The target is an HPt domain-containing protein from Chitinophaga.

Target sequence: MSDALYQPRFEFDTRLDSSLYLTYEQNECYALVVFENYVASIQLKLAELEDAVSDKDVSKIDLLAHAHISTYNYVGLSHIAEIMREIRHRVNTYDWDHVKHLTEQARVQTEDASPIISQELERLQLFIKNNQL

Starting minibinder sequence: ERRRERRRRRESYERLMRRMMREAMEDFGEVAADEDEDDDEDEDKLEALEELEKAFEALPKDKSLSEEEYEAEMLEMLRELLRLL

Predicted structure:
């Protein structure tokens, strides 16, 4: 009787790294808040990093790139989080051509990911609504 | 079965919040060690994180909250945490 009430869990498109989501028992309401925050904030956060790179402000680049690692990992964009780690490595050796290239690469990949993030956010919202979560 | 599932999800929610708070506290502590980033804004954020952690640890002890009220408070704390990041 009670096993008939089991509801399937929301599953992200495999283009996103779901390892963190799975670690936290596929908590859909948490993921919704995290994805909403990502969509609302990522353009400003990336622009701040781009400005710091333009200014060659080593300390600010290191700080922002470090914070962005978590930002991208929480929505499953682990490949972009790795770009942030590489920016930190390169800025510590003053490799400005690489830092600029990696920052541009992060922008491109963030824009390439935007449709899938938007799609998955909409799917998640509907799933939560339909399952009264 | 369903109650076990809700409890597991609640516990995973709490575990994720603790991990995020720990990571944020490490980030702002790391900034304070960087002399170029030693300003009052970072200390204010660390102070806000400490108050948030205190509120988070107190929440399960508030027996006046319904399950729905508890979840709403937890989601609001997550939104606050993400705003600080």
């Amino acid at each position: 009787m009670s096993d008939a009430l089991y509801q399937p869990r929301f599953e992200f498109d495999t283009r996103l790294d779901s390892s963190l989501y799975l670690t936290y028992e596929q908590n859909e309401c948490y993921a919704l808040v995290v994805f909403e925050n990502y969509v609302a904030s990522i353009q400003l956060k990336l622009a701040e990093l781009e400005d710091a790179v333009s200014d060659k402000d080593v300390s600010k680049i290191d700080l922002l790139a470090h914070a962005h690692i978590s930002t991208y990992n929480y929505v499953g964009l682990s490949h972009i989080a790795e770009i942030m780690r590489e920016i930190r490595h390169r800025v510590n050796t003053y490799d400005w051509d690489h830092v600029k290239h990696l920052t541009e690469q992060a922008r491109v990949q963030t824009e390439d990911a935007s449709p899938i993030i938007s799609q998955e956010l909409e799917r998640l919202q509907l799933f939560i609504k339909n399952n009264q979560l | 079965e369903r109650r076990r599932e809700r409890r597991r999800r609640r516990e995973s929610y709490e575990r994720l919040m603790r991990r995020m708070m720990r990571e944020a506290m490490e980030d702002f502590g790391e900034v304070a060690a960087d002399e170029d980033e030693d300003d009052d804004e970072d200390e204010d954020k660390l102070e806000a994180l400490e108050e948030l952690e205190k509120a988070f640890e107190a929440l399960p002890k508030d027996k006046s909250l319904s399950e729905e009220e508890y979840e709403a408070e937890m989601l609001e704390m997550l939104r606050e945490l993400l705003r600080l990041l």

Every structure and binding effect here is inferred by computation, not observed in an experiment.

## Design 1: positions 9, 23 and 30

Predicted affinity after the binder replacements R9→V, E23→V and E30→N stands below that of the starting design, our reference. In the reference, the binder's loop residue R9 forms a salt bridge with target E28, though it also lies near the like charge of the target's own R9. On helix 1, E23 hydrogen-bonds to target Y74. Valine can make neither side-chain bond, which may explain the loss, but the variant cannot be placed reliably on the target.

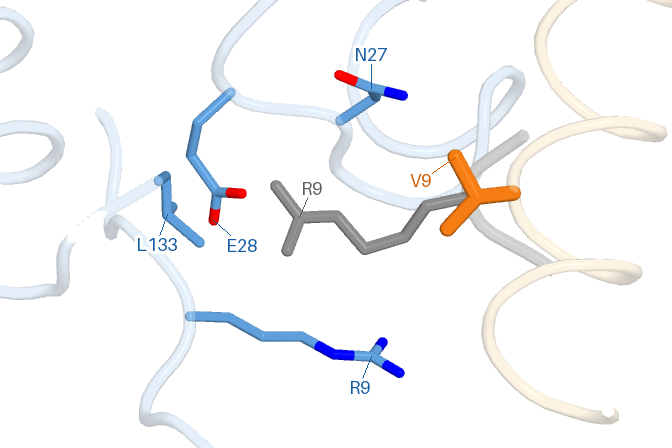
Binder R9→V near target R9, N27 and E28, with the old side chain in gray, the new one in orange and target residues in blue. Dashes in these pictures mark polar contacts in a single prediction; the text counts only contacts that most of the models share.

## Design 2: along helix 3

Relative to the reference, L75→A, R79→P and L82→I make the predicted interaction much weaker. The original side chains lie along a target helix: L75 against target C29, R79 against V33, and L82 against V33, V34 and N37. Alanine removes nonpolar surface, and proline tends to break a helix. Either could unseat helix 3, although we have no dependable structure to check.

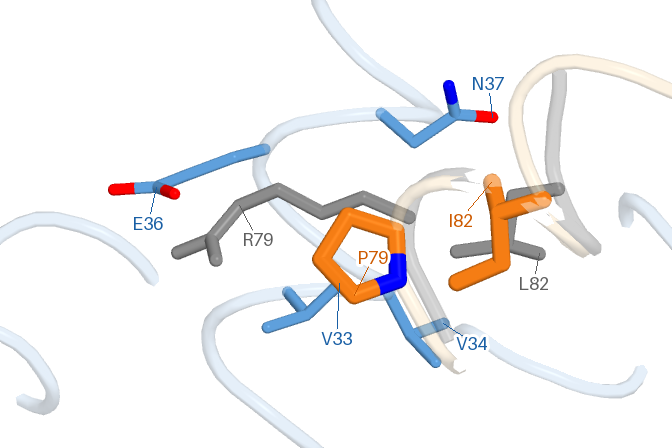
Binder L82→I and R79→P beside target V33, V34, E36 and N37.

## Design 3: positions 14, 30 and 78

Together, E14→K, E30→Y and L78→P are expected to be highly detrimental to binding. Of these binder residues, only L78 has a real hold on the target, resting against its Y30 and V33. Proline would shrink that contact and disturb helix 3, making it the natural suspect, but the new binding geometry is uncertain.

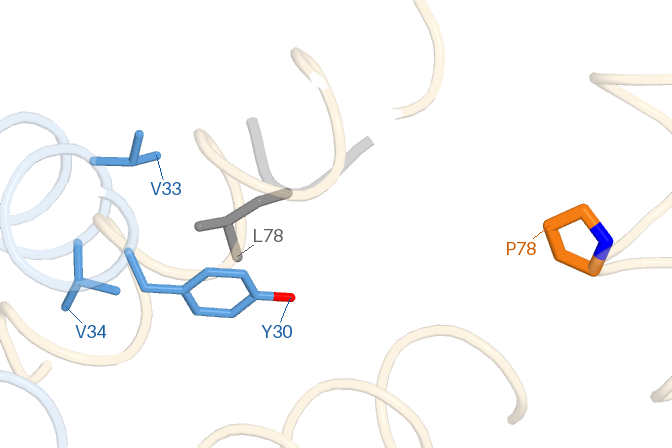
Binder L78→P near target Y30, V33 and V34, with the variant overlaid on the earlier design's pose.

## Design 4: positions 12, 17, 30 and 75

For the variant with S12→A, M17→A, E30→D and L75→W, computed binding strength shrinks sharply. On helix 1, alanine lacks the hydroxyl with which S12 can bond to the backbone of target Y24. On helix 3, tryptophan may be too bulky for the spot L75 occupies against target C29. No convincing complex emerges, so both ideas remain conjecture.

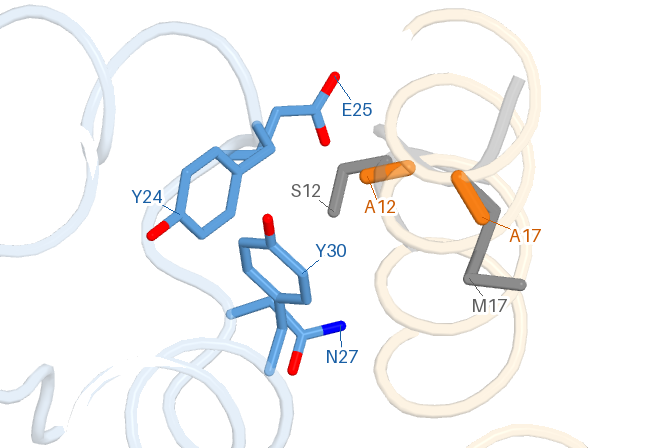
Binder S12→A and M17→A with target Y24, E25, N27 and Y30.

## Design 5: positions 16, 30 and 85

Next come L16→I, E30→Q and L85→D, and modelled binding deteriorates greatly. In the reference, L16 on helix 1 lies against target Y24 and Y30, the terminal L85 just brushes target K45, and E30 has no lasting partner. Those contacts do not explain so large a loss, and the variant's placement is too uncertain to help.

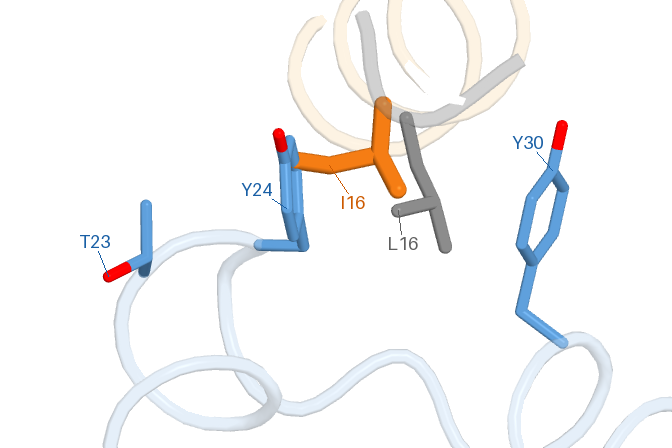
Binder L16→I near target T23, Y24 and Y30, with the variant superimposed on the earlier design's pose.

## Design 6: positions 15, 19 and 82

Predicted affinity after R15→S, R19→M and L82→F falls below that of the reference. Both arginines sit on helix 1 and engage target Y24, R15 by packing and R19 by a hydrogen bond. Serine has less reach, methionine cannot donate that bond, and phenylalanine may fit poorly beside target V33 and V34. Without a trustworthy pose, we can only suggest these causes.

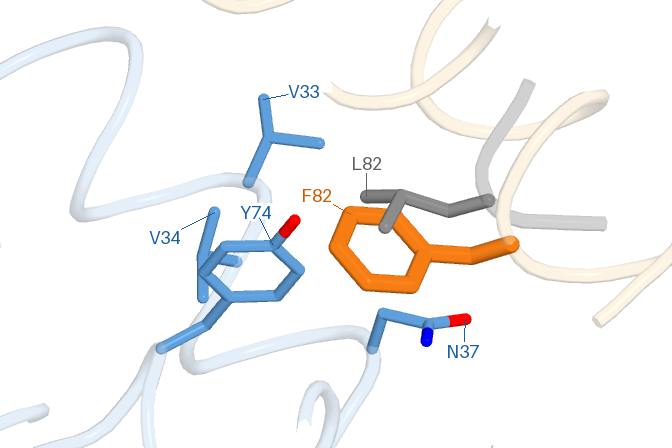
Binder L82→F beside target V33, V34, N37 and Y74.

## Design 7: positions 2, 19 and 34

Relative to the reference, R2→L, R19→I and D34→G make the predicted interaction neither clearly stronger nor weaker. The binder loses the hydrogen bonds from R19 to target Y24 and from loop residue D34 to target S59, and none of the new side chains finds a stable partner. Those bonds appear to add little, perhaps because water can replace them. We keep the starting design.

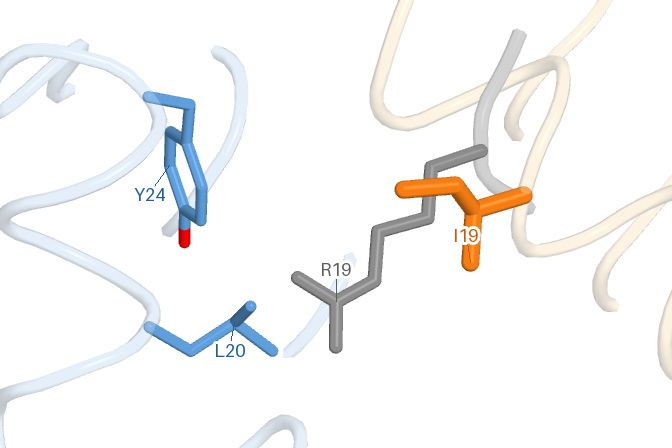
Binder R19→I with target L20 and Y24.

## Design 8: positions 1, 79 and 82

The combination E1→D, R79→Y and L82→F is predicted to harm binding severely. Binder E1 has no regular contact to lose, so attention falls on helix 3, where aromatic rings replace flexible side chains that rested on target V33. Crowding is plausible, though the variant settles into no reliable arrangement.

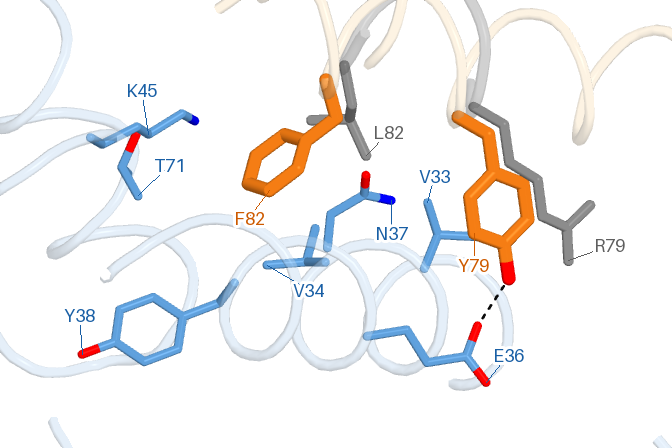
Binder L82→F and R79→Y among target residues including V33, V34, E36 and N37.

## Design 9: positions 16, 20, 31 and 71

With L16→I, M20→F, V31→Y and E71→K, predicted binding strength grows, and this design becomes the reference. On helix 1, I16 keeps target Y24 and Y30 and adds E25 and N27, while F20 reaches target Y24 as well as Y74. A phenyl ring plausibly suits this tyrosine-rich surface. In the loop, Y31 adds target H66 to L63. On helix 3, K71 settles against target C29, which glutamate only grazed, and hydrogen-bonds to the backbone of target L133.

The gain comes despite lost salt bridges from binder E5 and R8, and we cannot assign it to one replacement. Notice that L16→I also appears in design 5, with different companions and the opposite result.

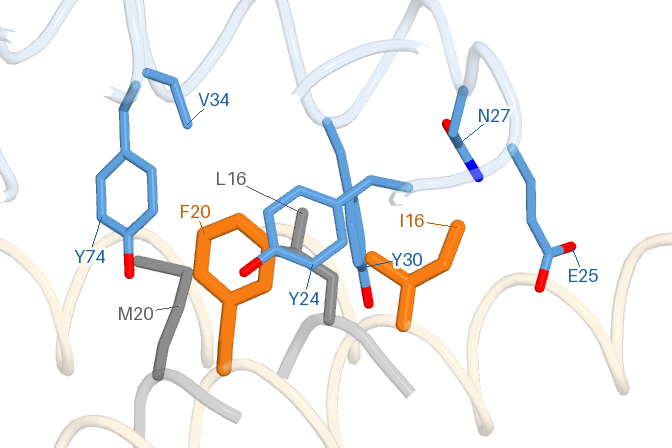
Binder L16→I and M20→F among target residues including Y24, Y30 and Y74.

## Design 10: positions 15, 19, 27 and 82

Now take R15→H, R19→N, D27→N and L82→W: against the new reference, computed binding deteriorates sharply. The shorter side chains at 15 and 19 give up a salt bridge to target E25 and contacts with target T23 and Y24. W82 reaches target T71 and Y74 but leaves V33, and binder Y13 lets go of target Y30. A new hydrogen bond from binder N27 to target H66 apparently cannot offset these central losses.

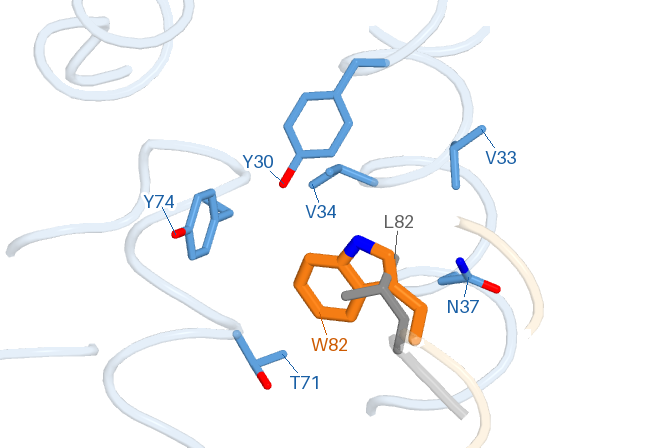
Binder L82→W with target residues including V33, V34, T71 and Y74.

## Design 11: positions 1, 12 and 60

Predicted affinity after E1→M, S12→E and P60→A stands far above that of the reference, so we carry all three forward. Neither M1 nor A60 holds the target steadily. On helix 1, position 12 trades its hydrogen bond with target E25 for one with target N27. The binder shifts, gaining salt bridges from R8 to target E28 and from R19 to target E25.

You might expect glutamate to be unwelcome so near the negative target E25. Perhaps the new arrangement outweighs that repulsion, though the other replacements may also contribute indirectly.

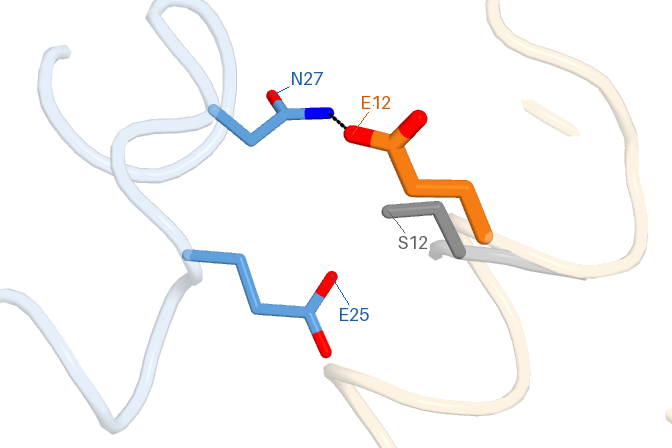
Binder S12→E beside target E25 and N27.

## Design 12: positions 8, 75 and 82

Relative to this reference, R8→M, L75→M and L82→A weaken the modelled interaction. Uncharged M8 loses the salt bridge to target E28. M75 keeps target C29 but leaves Y30 and V33, and the small A82 retains only target N37. The binder moves, and its Y13 and M17 also part from target Y30. Thinner hydrophobic packing is a reasonable explanation.

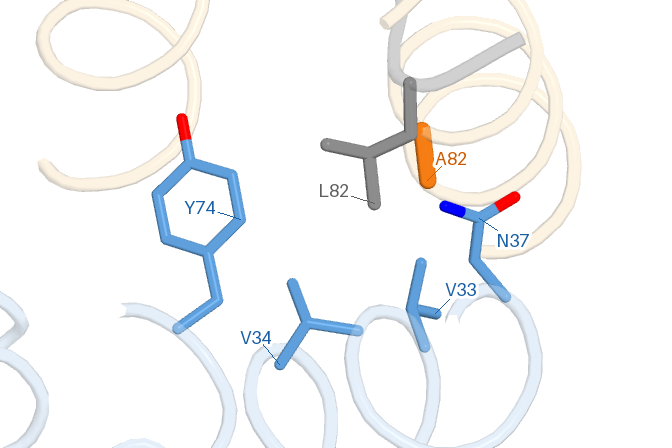
Binder L82→A near target V33, V34, N37 and Y74.

## Design 13: positions 12, 23, 75 and 78

Together, E12→L, E23→Q, L75→E and L78→F are expected to be very damaging to binding. L12 loses the hydrogen bond to target N27, and Q23 loses those to target T23 and Y74. E75 brings charge to a largely nonpolar patch and now only skims target C29. The pose changes, and although F78 adds target V34 and R79 pairs with target E36, the losses seem to dominate.

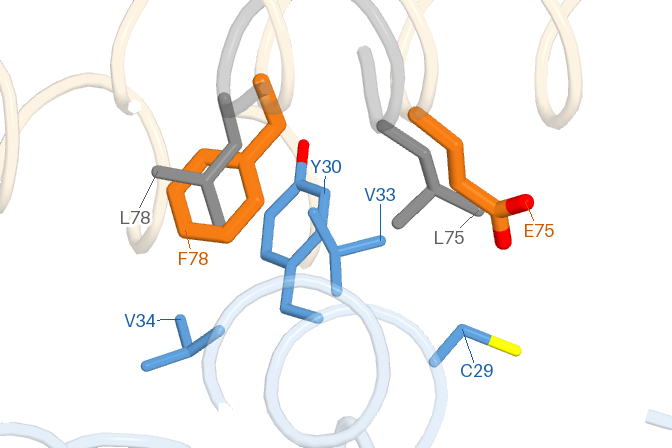
Binder L78→F and L75→E with target C29, Y30, V33 and V34.

## Design 14: positions 16, 79, 82 and 85

For the variant with I16→F, R79→I, L82→N and L85→E, predicted binding strength drops steeply. Phenylalanine may overfill the space I16 occupies by target Y24 and Y30. Polar asparagine also seems a poor substitute for L82 against target V33, V34 and Y74. We are reasoning from the old contacts, since the new complex is poorly defined.

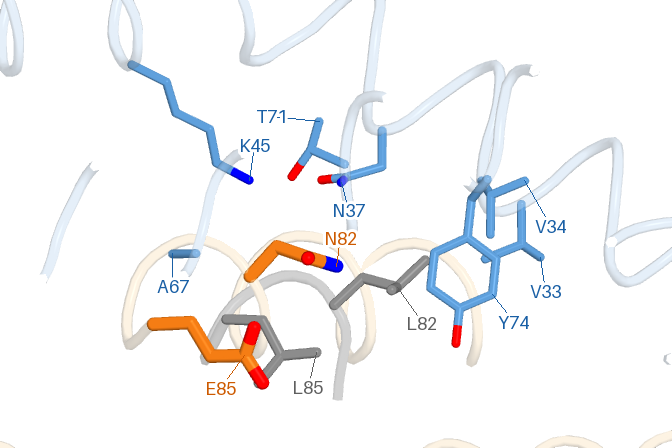
Binder L82→N and L85→E among target residues including V33, V34, K45 and Y74.

## Design 15: along helix 1

Turn to R15→A, E23→D and D27→S, where modelled binding deteriorates. A15 cannot form the salt bridge to target E25, and binder R19 loses its own bridge to that residue too. D23 keeps glutamate's charge but loses the hydrogen bonds to target T23 and Y74, suggesting that reach matters here. Position 27 makes only glancing contact either way.

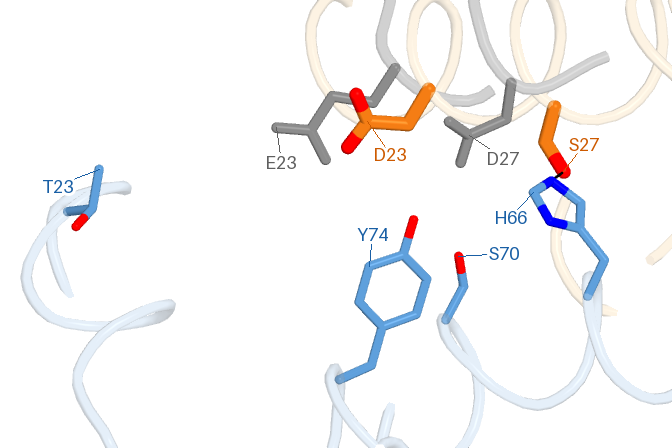
Binder D27→S and E23→D with target T23, H66, S70 and Y74.

## Design 16: positions 4, 8, 78 and 79

Computed affinity after R4→Q, R8→S, L78→I and R79→H lies far below that of the reference. S8 loses target N27 and E28, and H79 scarcely reaches target V33. I78 keeps the same partners, but binder M17 leaves target Y30 and F20 leaves target V34. Helix 3 may sit less well, though these modest changes only partly explain so large a drop.

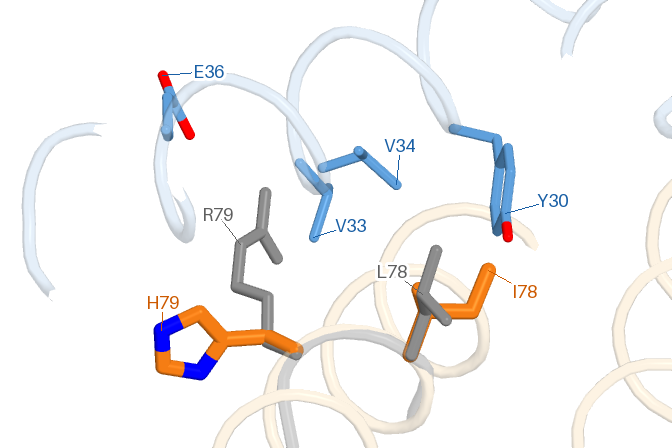
Binder L78→I and R79→H beside target Y30, V33, V34 and E36.

## Design 17: positions 24, 39 and 59

Compared with the reference, A24→G, D39→H and L59→V make the predicted interaction weaker. None of these positions holds the target before or after, so the effect is probably indirect. Glycine in helix 1 and valine in helix 2 favor a helix less than the residues they replace, and may loosen the fold. Contacts elsewhere do change, with binder F20 leaving target T23, for example.

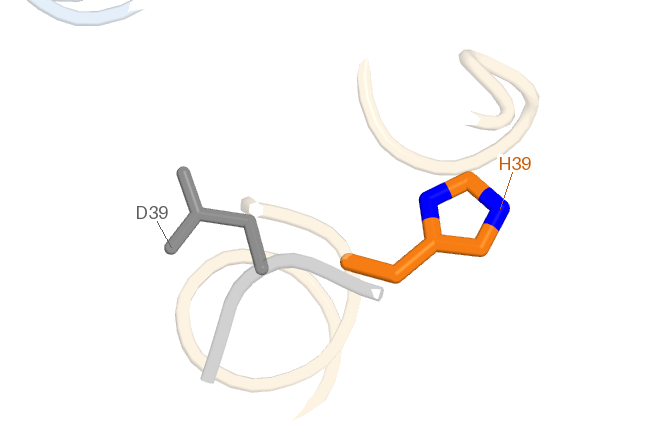
Binder D39→H, with the old binder overlaid on the new pose and no target residue near enough to draw.

## Design 18: positions 4, 6, 17 and 48

The set R4→E, R6→A, M17→G and A48→G is predicted to be roughly neutral for binding, and the reference stays. The binder's opening loop loses the salt bridges from R6 and R8 to target E28. On helix 1, G17 hardly meets target Y30, where methionine used to pack. These contacts seem dispensable while the rest of the interface holds.

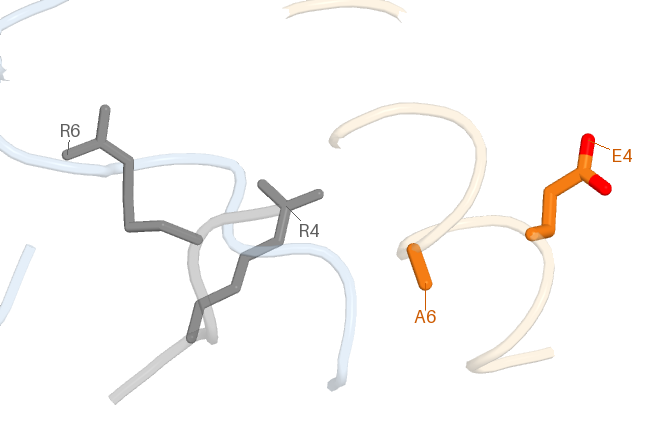
Binder R6→A and R4→E, with the old binder superimposed on the new pose and no target residue within drawing range.

## Design 19: positions 3, 4, 6 and 78

With R3→E, R4→E, R6→A and L78→M, predicted binding strength persists at about the reference level, and the replacements are not kept. Again the opening loop gives up its salt bridges to target E28 at no evident cost. On helix 3, M78 still lies against target Y30 and V33, suggesting that a flexible nonpolar side chain of similar size can stand in for leucine.

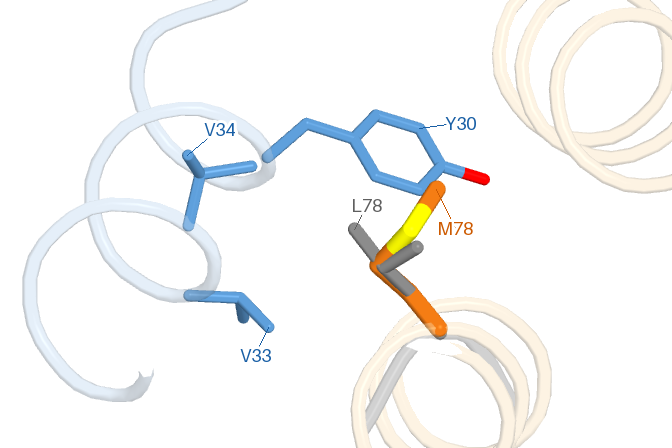
Binder L78→M beside target Y30, V33 and V34.

## What the predictions favor

The best overall is design 11, predicted to bind far better than the start. It carries L16→I, M20→F, V31→Y and E71→K from design 9, plus E1→M, S12→E and P60→A.

Final sequence: MRRRERRRRREEYERIMRRFMREAMEDFGEYAADEDEDDDEDEDKLEALEELEKAFEALAKDKSLSEEEYKAEMLEMLRELLRLL

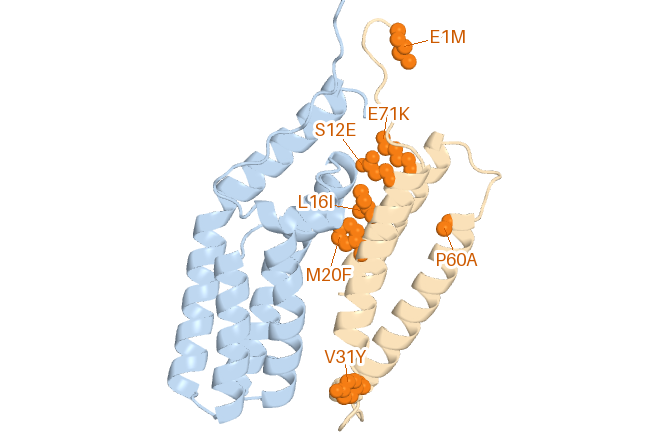
The whole final complex, with the target in pale blue, the binder in pale orange and side chains that differ from the start as orange spheres.

The predictions favor a hydrophobic center built from helices 1 and 3. Binder Y13, I16 and F20 gather around target Y30, with F20 also reaching target Y24 and Y74. Binder L75, L78 and L82 cover the target's C29, Y30, V33 and V34, supported by R79. Medium-sized nonpolar side chains suit that strip: leucine at 75 and 82, and leucine or methionine at 78.

Around this center, they favor long polar side chains: glutamate at 12 for target N27, arginines at 15 and 19 for target E25, glutamate at 23 for target T23 and Y74, and lysine at 71 for the backbone of target L133. The opening loop's salt bridges appear to matter less.

Because the replacements come in groups, each preference is an inference. With that caution, the predictions argue against proline in helix 3, against large rings, alanine or polar groups at 75 and 82, against replacing R79, and against shortening the side chains at 15 and 23.